# Walking through a two-helix minibinder for FAS-associated factor 2-like

The target is FAS-associated factor 2-like, from Cypriniformes; the sequence shown may be one domain of it.

Target sequence: MEDTADSTVVLQQWRSLRQEQDKEFEQSLMADREKEMRHQYLEAQEKSRLQVIEDRRKRIANHEEPIDGVPIKFKFPNGMEKIRKFILSETIQILFDFVGQDDLSSEVFYVQDATSSTPLENNLSGTLNDYNIQGHSTLYVVWVSPMDENEASIQVNSGEFNFTSFLFQPVACIITT

Starting binder: SEDEELEALIEDAIKLIDAIEALRKNKKLSPKRRRRYIEVLEIVLKYVIQDIEEELERRRRRQ

Modelled complex:
């Protein structure tokens, strides 16, 4: 019985080791499934993005650039600039379709005039006039990544940097000279 | 002129800074939308700052 008890302890230790190995295998399998699901999610997001861009291109292809429109310049994140004429009584969707036909565009994006405090999201309705868009203005384009849509951050850098304290020192020195 | 372009960029940066501060105080917007708008304006401000820096570098090279 006592020799049998020693054999029992060894068997229980072996079972405990086996259970630990099984747990480690199961955790690895769950991690592999999580990676696969994330890949499938990202692939579906990319397909959706490309379909949205194609739809924008089809819509804008049916709207010739008006000869008597006012020119609006767009600055894109990659430094590219584009100019197109618009009639200000046109639907603002035409502006968003023109901007959003870019290969790098996102499903949700913003267009911003430096003189405005309100970014224009690409799901707005109404006319260019409704949003006080003026001819000869420059509008900046901001893409939204899929991972950032659920987070509050569309960041170029981490955190909120205090631009006020950093910018005004160098600029003030240059202006005074 | 070159001076007019730099002055316009600086004015735009100041307007963007003012707009960001105004958004922080704007309680009519939901917290999520307010945060989203501030982030967009901060990115635009970065573009304007980059344009200012490029103009200053062009001026430095001419000297």
């Amino acid at each position: 019985m006592e020799d049998t008890a020693d054999s029992t302890v060894v068997l229980q230790q072996w079972r405990s080791l086996r259970q630990e190995q099984d747990k480690e295998f199961e955790q690895s399998l769950m991690a592999d499934r999580e990676k696969e699901m994330r890949h499938q999610y990202l692939e579906a997001q990319e397909k959706s993005r490309l379909q949205v861009i194609e739809d924008r291109r089809k819509r804008i292809a049916n709207h010739e650039e008006p000869i008597d429109g006012v020119p609006i310049k767009f600055k894109f994140p990659n430094g590219m600039e584009k100019i197109r004429k618009f009639i200000l009584s046109e639907t603002i969707q035409i502006l968003f379709d023109f901007v959003g036909q870019d290969d790098l565009s996102s499903e949700v994006f913003y267009v911003q005039d430096a003189t405005s405090s309100t970014p224009l999201e690409n799901n707005l309705s109404g006319t260019l006039n409704d949003y006080n868009i003026q001819g000869h203005s420059t509008l900046y384009v901001v893409w939204v990544s899929p991972m950032d849509e659920n987070e509050a951050s569309i960041q170029v850098n981490s955190g909120e940097f205090n631009f006020t304290s950093f910018l005004f020192q160098p600029v003030a020195c240059i202006i005074t000279t | 002129s070159e001076d007019e372009e730099l002055e316009a960029l600086i004015e735009d940066a100041i307007k963007l800074i003012d707009a960001i501060e105004a958004l922080r105080k704007n309680k009519k917007l939901s917290p999520k939308r307010r945060r989203r708008y501030i982030e967009v304006l901060e990115i635009v401000l970065k573009y304007v700052i980059q344009d200012i820096e490029e103009e200053l570098e062009r001026r430095r090279r001419r000297q």

Every structure and every binding outcome below comes from computation, not from an experiment.

## Step 1: methionine in place of Leu16, leucine in place of Glu39, tryptophan in place of Val44

After these three edits, one in the binder's first helix (16) and two in its second (39 and 44), the binder is predicted to hold on to the target far more loosely than the starting design, our first incumbent, does. In the incumbent, Leu16 rests on the target's Ala114, Glu39 lies against Ala152, and Val44 fills in against Gln112 and Tyr140. The variant has no reliable modelled pose, so its new contacts can't be read. Tryptophan is much bulkier than valine and may crowd its site, but the edits came together and none can be singled out. The starting design stays the incumbent.

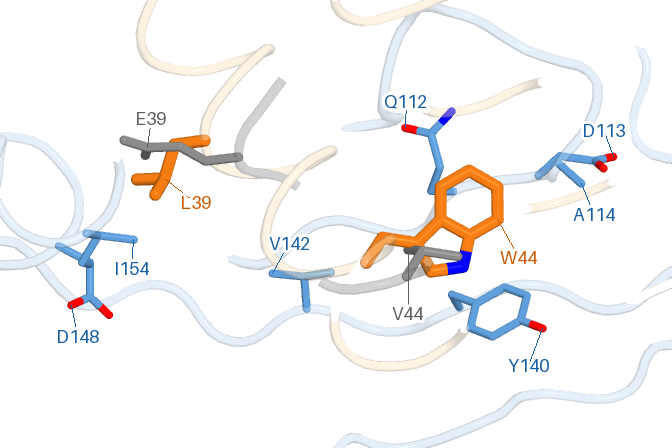
Tryptophan in place of Val44 and leucine in place of Glu39 on the binder, near the target's Gln112, Ala114, Tyr140 and Ile154; the old side chains are gray, the new ones orange and the target's residues blue. Throughout, dashed lines are the polar contacts of just the one model drawn; the discussion ignores those that don't recur across predictions.

## Step 2: methionine in place of Ile43, methionine in place of Val44, valine in place of Leu56

If you make these three second-helix edits together, predicted binding to the target goes down, and by a lot. Before the edits, the binder's Ile43 sits against the target's Val142 and Ile154, Val44 against Gln112 and Tyr140, and Leu56 against Ile174. Again the model settles on no trustworthy pose. All three replacements are nonpolar, so lost greasiness is an unlikely culprit; changed size and shape may matter more. The trial doesn't separate the edits, and the incumbent is unchanged.

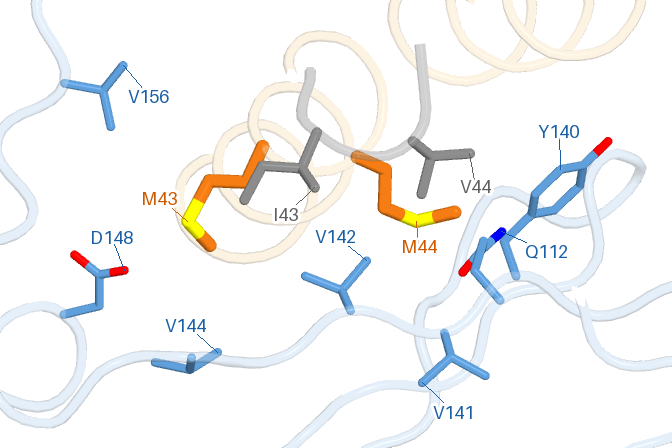
Methionine in place of Val44 and of Ile43 on the binder, beside the target's Gln112, Tyr140 and Val142.

## Step 3: glutamate in place of Arg35, glutamine in place of Tyr37, tryptophan in place of Val48

With these edits along the second helix, the incumbent is predicted to remain much the better binder of the target. Tyr37 on the binder had rested on the target's Thr118 and Pro119; Gln37 only grazes Pro119. Arg35 had a slight touch on Ala152, and Glu35 has none that lasts. Trp48 keeps Val48's contact with Tyr140 and adds Ala114, yet the binder shifts in its modelled pose. Leu16 and Glu39 lose their contacts with the target, and Arg36 gives up its hydrogen bond to Tyr110 while settling against Val144. Swapping an aromatic ring for a polar chain at 37 probably costs something, though its share is unknown. The starting design carries on.

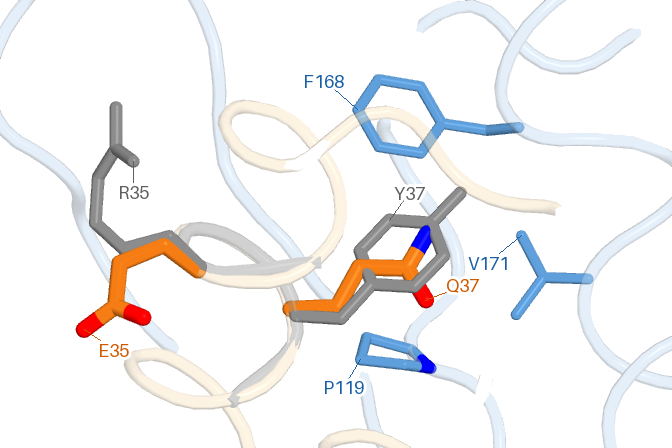
Glutamine in place of Tyr37 and glutamate in place of Arg35, with the old binder laid onto the new pose and the target's Pro119, Phe168 and Val171 drawn.

## Step 4: tyrosine in place of Ile17, lysine in place of Arg24, methionine in place of Arg35

After these edits, two in the first helix and one in the second, the binder is predicted to hold on about as tightly as the incumbent does. Ile17 on the binder had leaned on the target's Leu167; Tyr17 leans on Phe163 instead, where Ala13 joins it. Position 24 has no lasting contact with either residue, and Met35 loses Arg35's faint touch on Ala152. Glu39 also lets go of Ala152. Tyrosine is still largely aromatic surface, which may be why this greasy neighborhood tolerates it. The incumbent is kept.

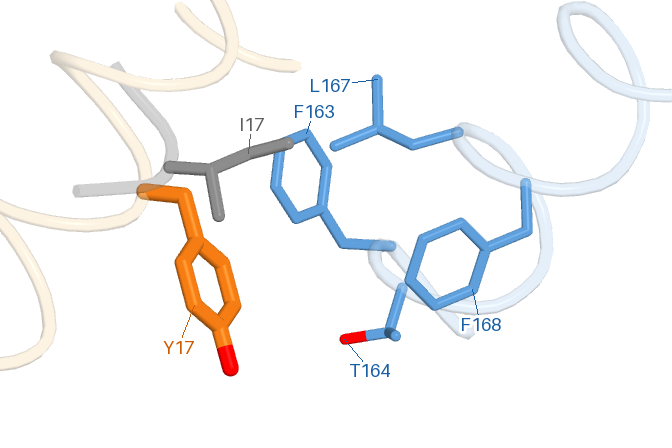
Tyrosine in place of Ile17 on the binder, near the target's Phe163, Leu167 and Phe168.

## Step 5: histidine in place of Val44

If you make this single edit in the middle of the second helix, predicted binding goes down sharply. Val44 on the binder had touched the target's Gln112 and Tyr140 through nonpolar packing. His44 still lies against Tyr140 and even hydrogen-bonds to Gln112. But the pose shifts, and contacts fall away elsewhere: Leu16 from Ala114, Glu39 from Ala152, Leu45 from Phe163. A likely reading is that a larger, more polar ring sits poorly where a small nonpolar side chain had been, and one new hydrogen bond doesn't make up for it. The incumbent stands.

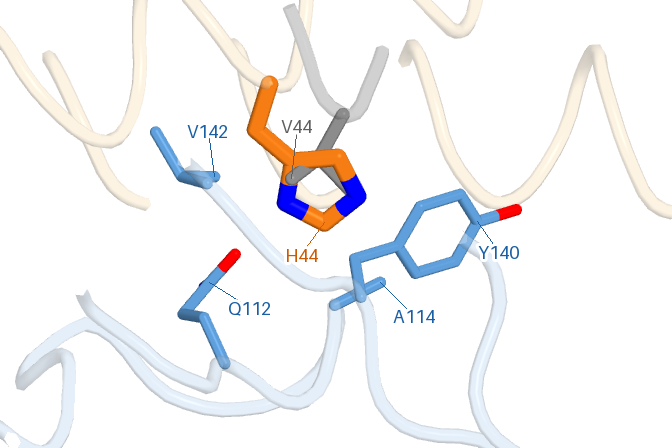
Histidine in place of Val44 on the binder, with the target's Gln112, Ala114, Tyr140 and Val142.

## Step 6: lysine in place of Arg36, arginine in place of Leu41, aspartate in place of Glu42

With these three second-helix edits, the incumbent is predicted to be the better binder by a wide margin. In it, the binder's Arg36 packs against and hydrogen-bonds to the target's Tyr110, and also hydrogen-bonds to the backbone of Glu149. Leu41 rests on Gln112 and Pro119, and Glu42 lies along Phe163. The variant gives no dependable pose. Putting a charge in place of leucine at 41 is a plausible source of trouble, but nothing here isolates it. The starting design remains in place.

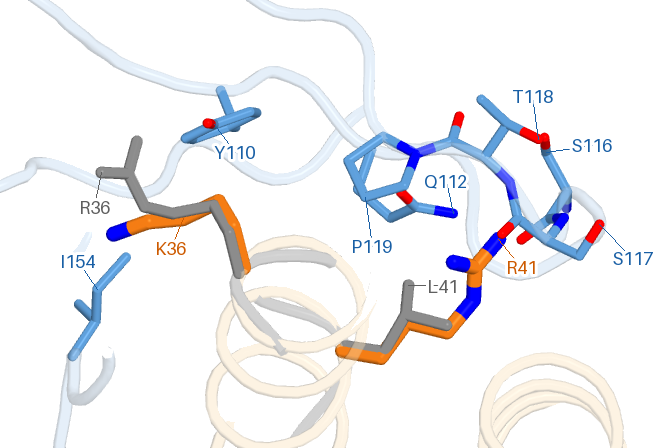
Arginine in place of Leu41 and lysine in place of Arg36, with the variant laid onto the earlier design's pose near the target's Tyr110, Gln112 and Pro119.

## Step 7: arginine in place of Gln50

After this edit, farther along the second helix, the binder is predicted to hold on about as tightly as the incumbent does. Gln50 makes no lasting contact with the target, whereas Arg50 hydrogen-bonds to the backbone of the target's Pro77. The pose moves too, and the binder's Glu39 and Leu56 lose their places against Ala152 and Ile174. The longer side chain's gain may be offset by those losses. The edit isn't carried forward.

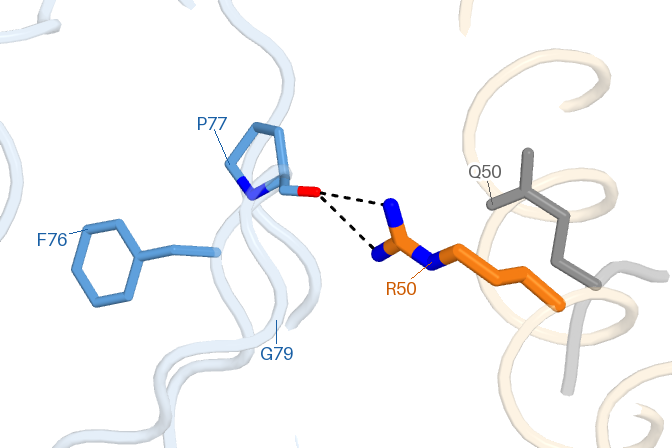
Arginine in place of Gln50 on the binder, near the target's Phe76, Pro77 and Gly79.

## Step 8: arginine in place of Ile17, leucine in place of Val40, lysine in place of Ile49

If you make these edits, the first in helix one and the others in helix two, predicted binding to the target drops heavily. Ile17 had sat on the target's Leu167; Arg17 merely skims Leu167 and Phe168. Lys49 loses Ile49's contact with Phe163. Leu40, by contrast, keeps Val40's neighbors Tyr110, Pro119 and Val142 and adds Ile154. The pose shifts, and the binder's Arg36 and Glu39 lose packing. Charged chains replacing two isoleucines beside greasy target residues probably hurt, though the trial can't apportion the loss. The incumbent holds.

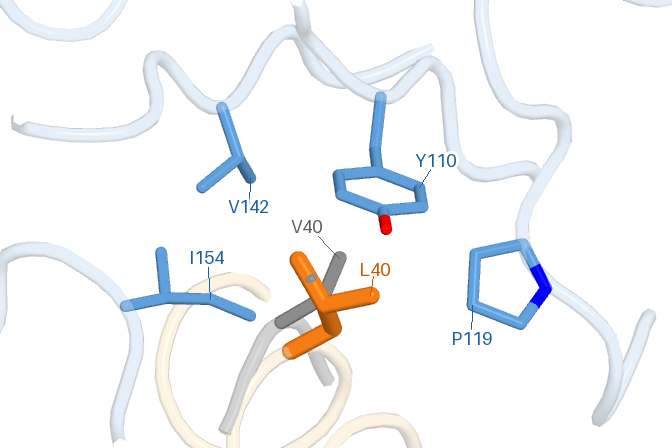
Leucine in place of Val40 on the binder, with the target's Tyr110, Pro119, Val142 and Ile154.

## Step 9: arginine in place of Asp12, glutamine in place of Arg36, leucine in place of Val40

With this set, the incumbent is predicted to be far the better binder. Its Asp12, in the first helix, lies against the target's Ala114; its Arg36 and Val40, in the second, share Tyr110, with Arg36 also bonded to Glu149's backbone and Val40 reaching Pro119 and Val142. The variant yields no pose firm enough to interpret. Glutamine lacks arginine's charge and length, which may weaken position 36, but the three changes are tangled together. The starting design goes forward.

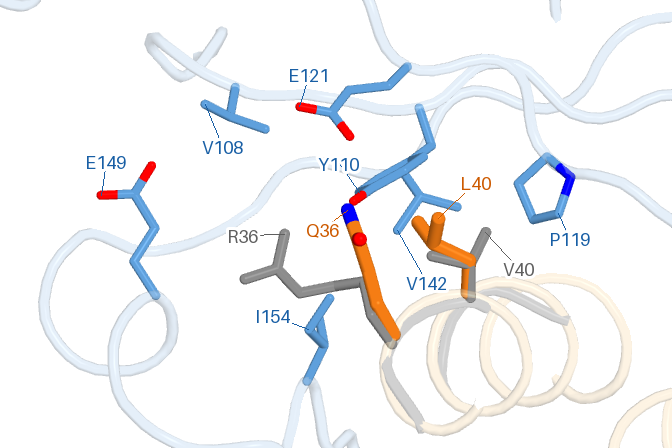
Glutamine in place of Arg36 and leucine in place of Val40, with the variant laid onto the earlier design's pose near the target's Tyr110, Pro119, Val142 and Glu149.

## Step 10: serine in place of Arg35, phenylalanine in place of Arg36, glutamate in place of Asp51

After these second-helix edits, the binder is predicted to hold on much more loosely than the incumbent does. Phe36 still stacks up against the target's Tyr110 but loses Arg36's hydrogen bonds to Tyr110 and to Glu149's backbone. Ser35 drops a slight touch on Ala152, and Glu39 leaves that residue as well. Glu51 keeps Asp51's salt bridge with Lys75 but comes near Glu81, which carries the same charge. Lost hydrogen bonds and that repulsion are both reasonable suspects. The incumbent doesn't change.

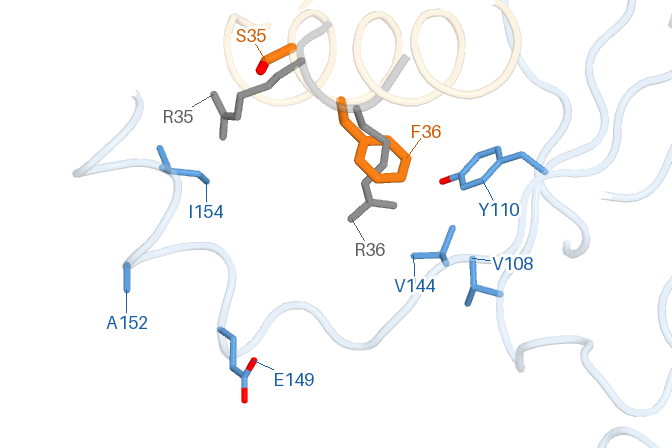
Phenylalanine in place of Arg36 and serine in place of Arg35 on the binder, near the target's Tyr110, Glu149 and Ala152.

## Step 11: aspartate in place of Lys15

If you make this one edit in the first helix, predicted binding to the target goes up. Both the old lysine and the new aspartate rest on the target's Thr115. Elsewhere, the binder's Leu23 gains Ser117, while Glu39 and Leu56 lose Ala152 and Ile174. These contacts don't explain the improvement. The design with Asp15 becomes the new incumbent.

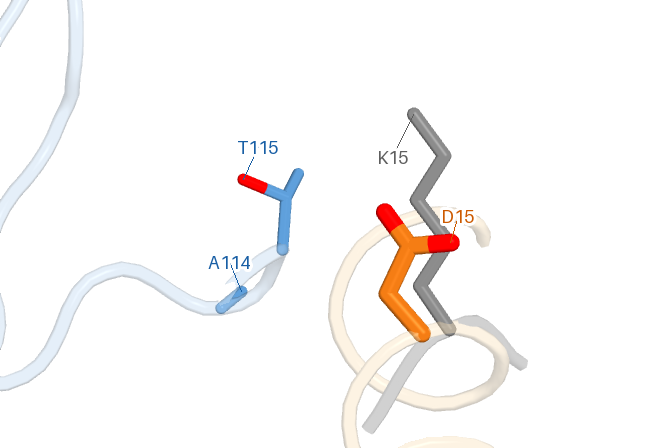
Aspartate in place of Lys15 on the binder, with the target's Ala114 and Thr115.

## Step 12: serine in place of Val44

With this edit, the incumbent is predicted to be the better binder of the target, by a plain margin. Val44 touches the target's Gln112 and Tyr140; Ser44 keeps only Tyr140. Asp15 picks up Ala114 and Tyr47 picks up Tyr140, while Glu53 loses Phe166. Serine is smaller and more polar than valine, so it likely fills this spot less well. The Asp15 design stays.

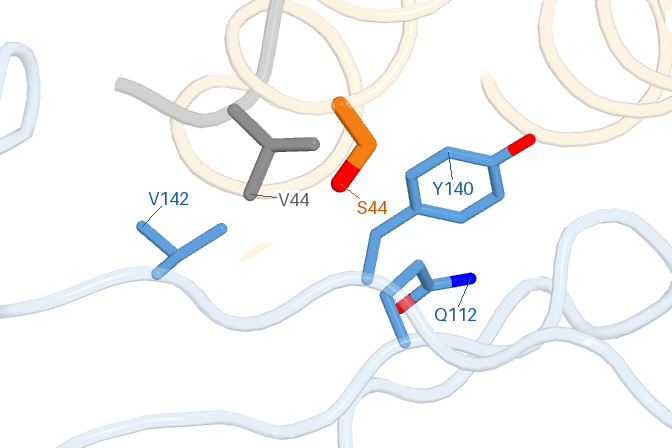
Serine in place of Val44 on the binder, near the target's Gln112, Tyr140 and Val142.

## Step 13: asparagine in place of Val40

After this edit in the second helix, the binder is predicted to hold on far more loosely than the incumbent does. Val40 had met the target's Tyr110, Pro119 and Val142; Asn40 retains only Tyr110. The pose shifts, and the binder's Ile17, Leu41 and Leu45 lose Leu167, Pro119 and Phe163 in turn. A polar amide is probably a poor stand-in for valine among these largely nonpolar neighbors. The incumbent is untouched.

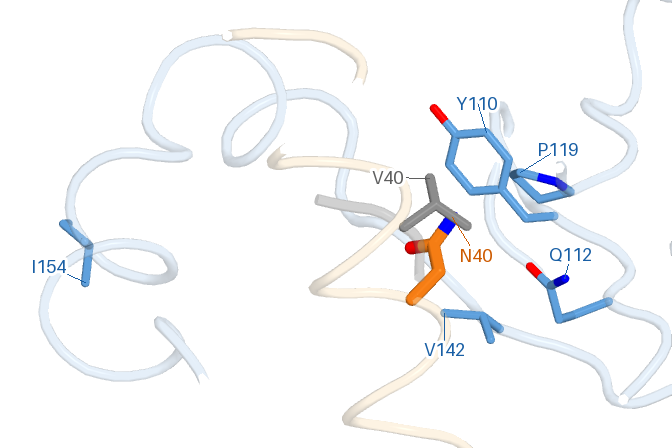
Asparagine in place of Val40 on the binder, with the target's Tyr110, Pro119 and Val142.

## Step 14: arginine in place of Gln50

If you make this edit again, now alongside Asp15, predicted binding goes up. As before, Gln50 has no steady partner and Arg50 hydrogen-bonds to the backbone of the target's Pro77. The pose shifts, and the binder's Ile17, Ile49 and Glu53 lose Leu167, Phe163 and Phe166. The new bond may help, but the contacts don't show why the edit pays off here and not on the starting design. The binder with Asp15 and Arg50 is the new incumbent.

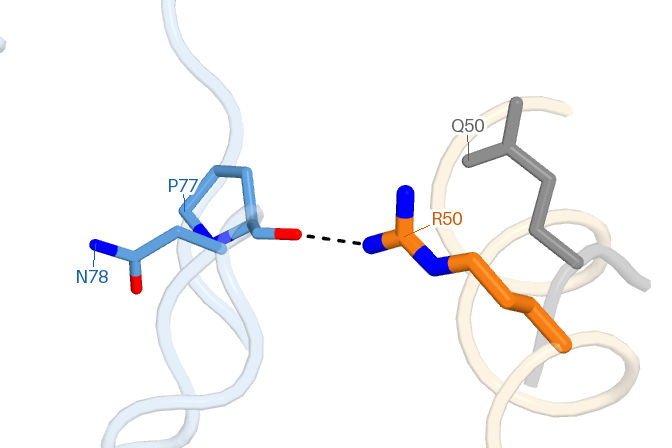
Arginine in place of Gln50 on the binder, near the target's Pro77 and Asn78.

## Step 15: asparagine in place of Glu39, methionine in place of Tyr47, serine in place of Glu53

With these three second-helix edits, the incumbent is predicted to be outperformed. Tyr47 had leaned on the target's Pro77; Met47 covers both Phe76 and Pro77. Asn39 brushes Ala152 and Ile154, where Glu39 had grazed only Ile154, and position 53 has no steady contact before or after. The pose shifts, and the binder's Asp51 regains its salt bridge with Lys75. Methionine's nonpolar chain plausibly suits Phe76 and Pro77, but the gain belongs to the set. All three edits are carried forward.

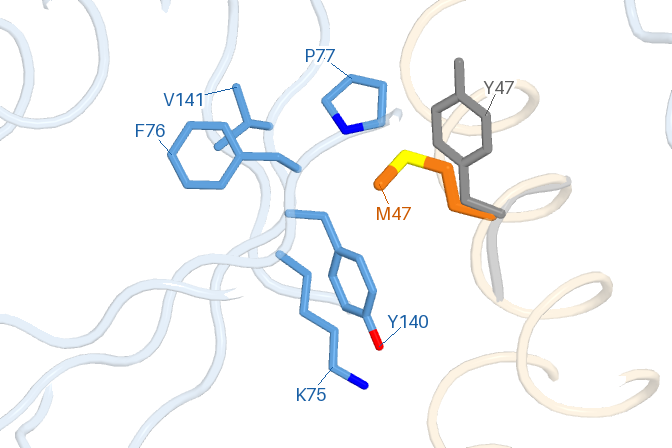
Methionine in place of Tyr47, with the old binder laid onto the new pose and the target's Lys75, Phe76, Pro77 and Tyr140 drawn.

## Step 16: threonine in place of Ile43, serine in place of Val44, lysine in place of Ser53

After these second-helix edits, the binder is predicted to hold on about as tightly as the incumbent does. Thr43 stays against the target's Val142, as Ile43 did. Ser44 keeps Tyr140 but loses Gln112. Lys53 lightly meets Phe161, and Met47 gains contact with Lys75. Those small additions may balance what serine gives up. The incumbent remains.

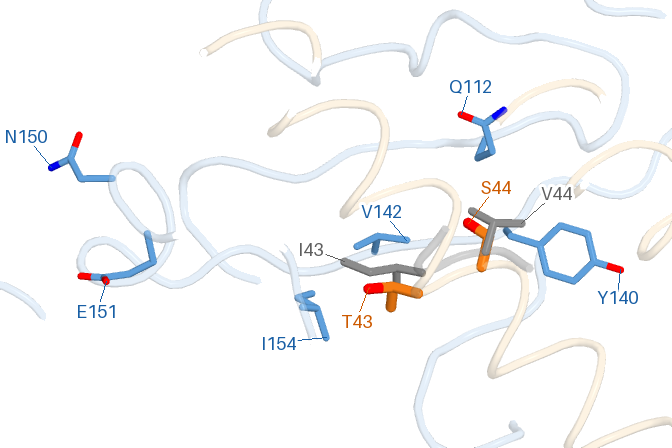
Serine in place of Val44 and threonine in place of Ile43 on the binder, near the target's Gln112, Tyr140 and Val142.

## The overall best

The best design is the one from step 15, with Asp15, Asn39, Met47, Arg50 and Ser53. It is predicted to bind far better than the starting design.

Final binder: SEDEELEALIEDAIDLIDAIEALRKNKKLSPKRRRRYINVLEIVLKMVIRDISEELERRRRRQ

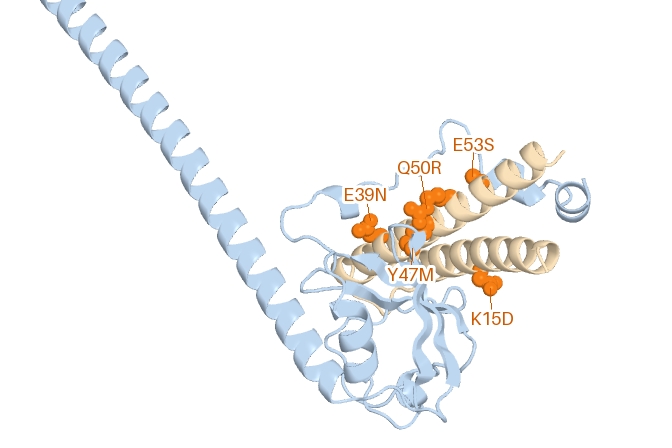
The whole final complex, with the target pale blue, the binder pale orange, and the side chains that differ from the start shown as orange spheres.

## What this target wants from a binder

The predictions favor a nonpolar center on the second helix. Val40, set against the target's Tyr110, Pro119 and Val142, is the clearest case: asparagine alone is very costly there, and leucine appears only in sets that fail. Val44, against Gln112 and Tyr140, is nearly as clear. Histidine or serine alone hurts, although serine is tolerated in one later combination. Leu41 and Ile49 also supply nonpolar contacts; charges there appear only in losing sets.

On the first helix, Leu16 and Ile17 cover Ala114 and Leu167. Position 17 seems to accept an aromatic ring, while arginine there belongs to a losing set. Aspartate is favored over lysine at 15, for reasons the contacts leave open.

Around the edge, polar chains with a definite partner look useful: Asp51 with Lys75, and Arg50 with the backbone of Pro77, though Arg50's benefit depends on the rest of the design. Arg36 is best left alone, since every replacement tried sits in a losing set, none tested by itself. Methionine at 47 is a reasonable choice beside Phe76 and Pro77.

What to avoid, on these predictions, is polarity or charge in the nonpolar center, and trusting one new hydrogen bond to repay lost packing.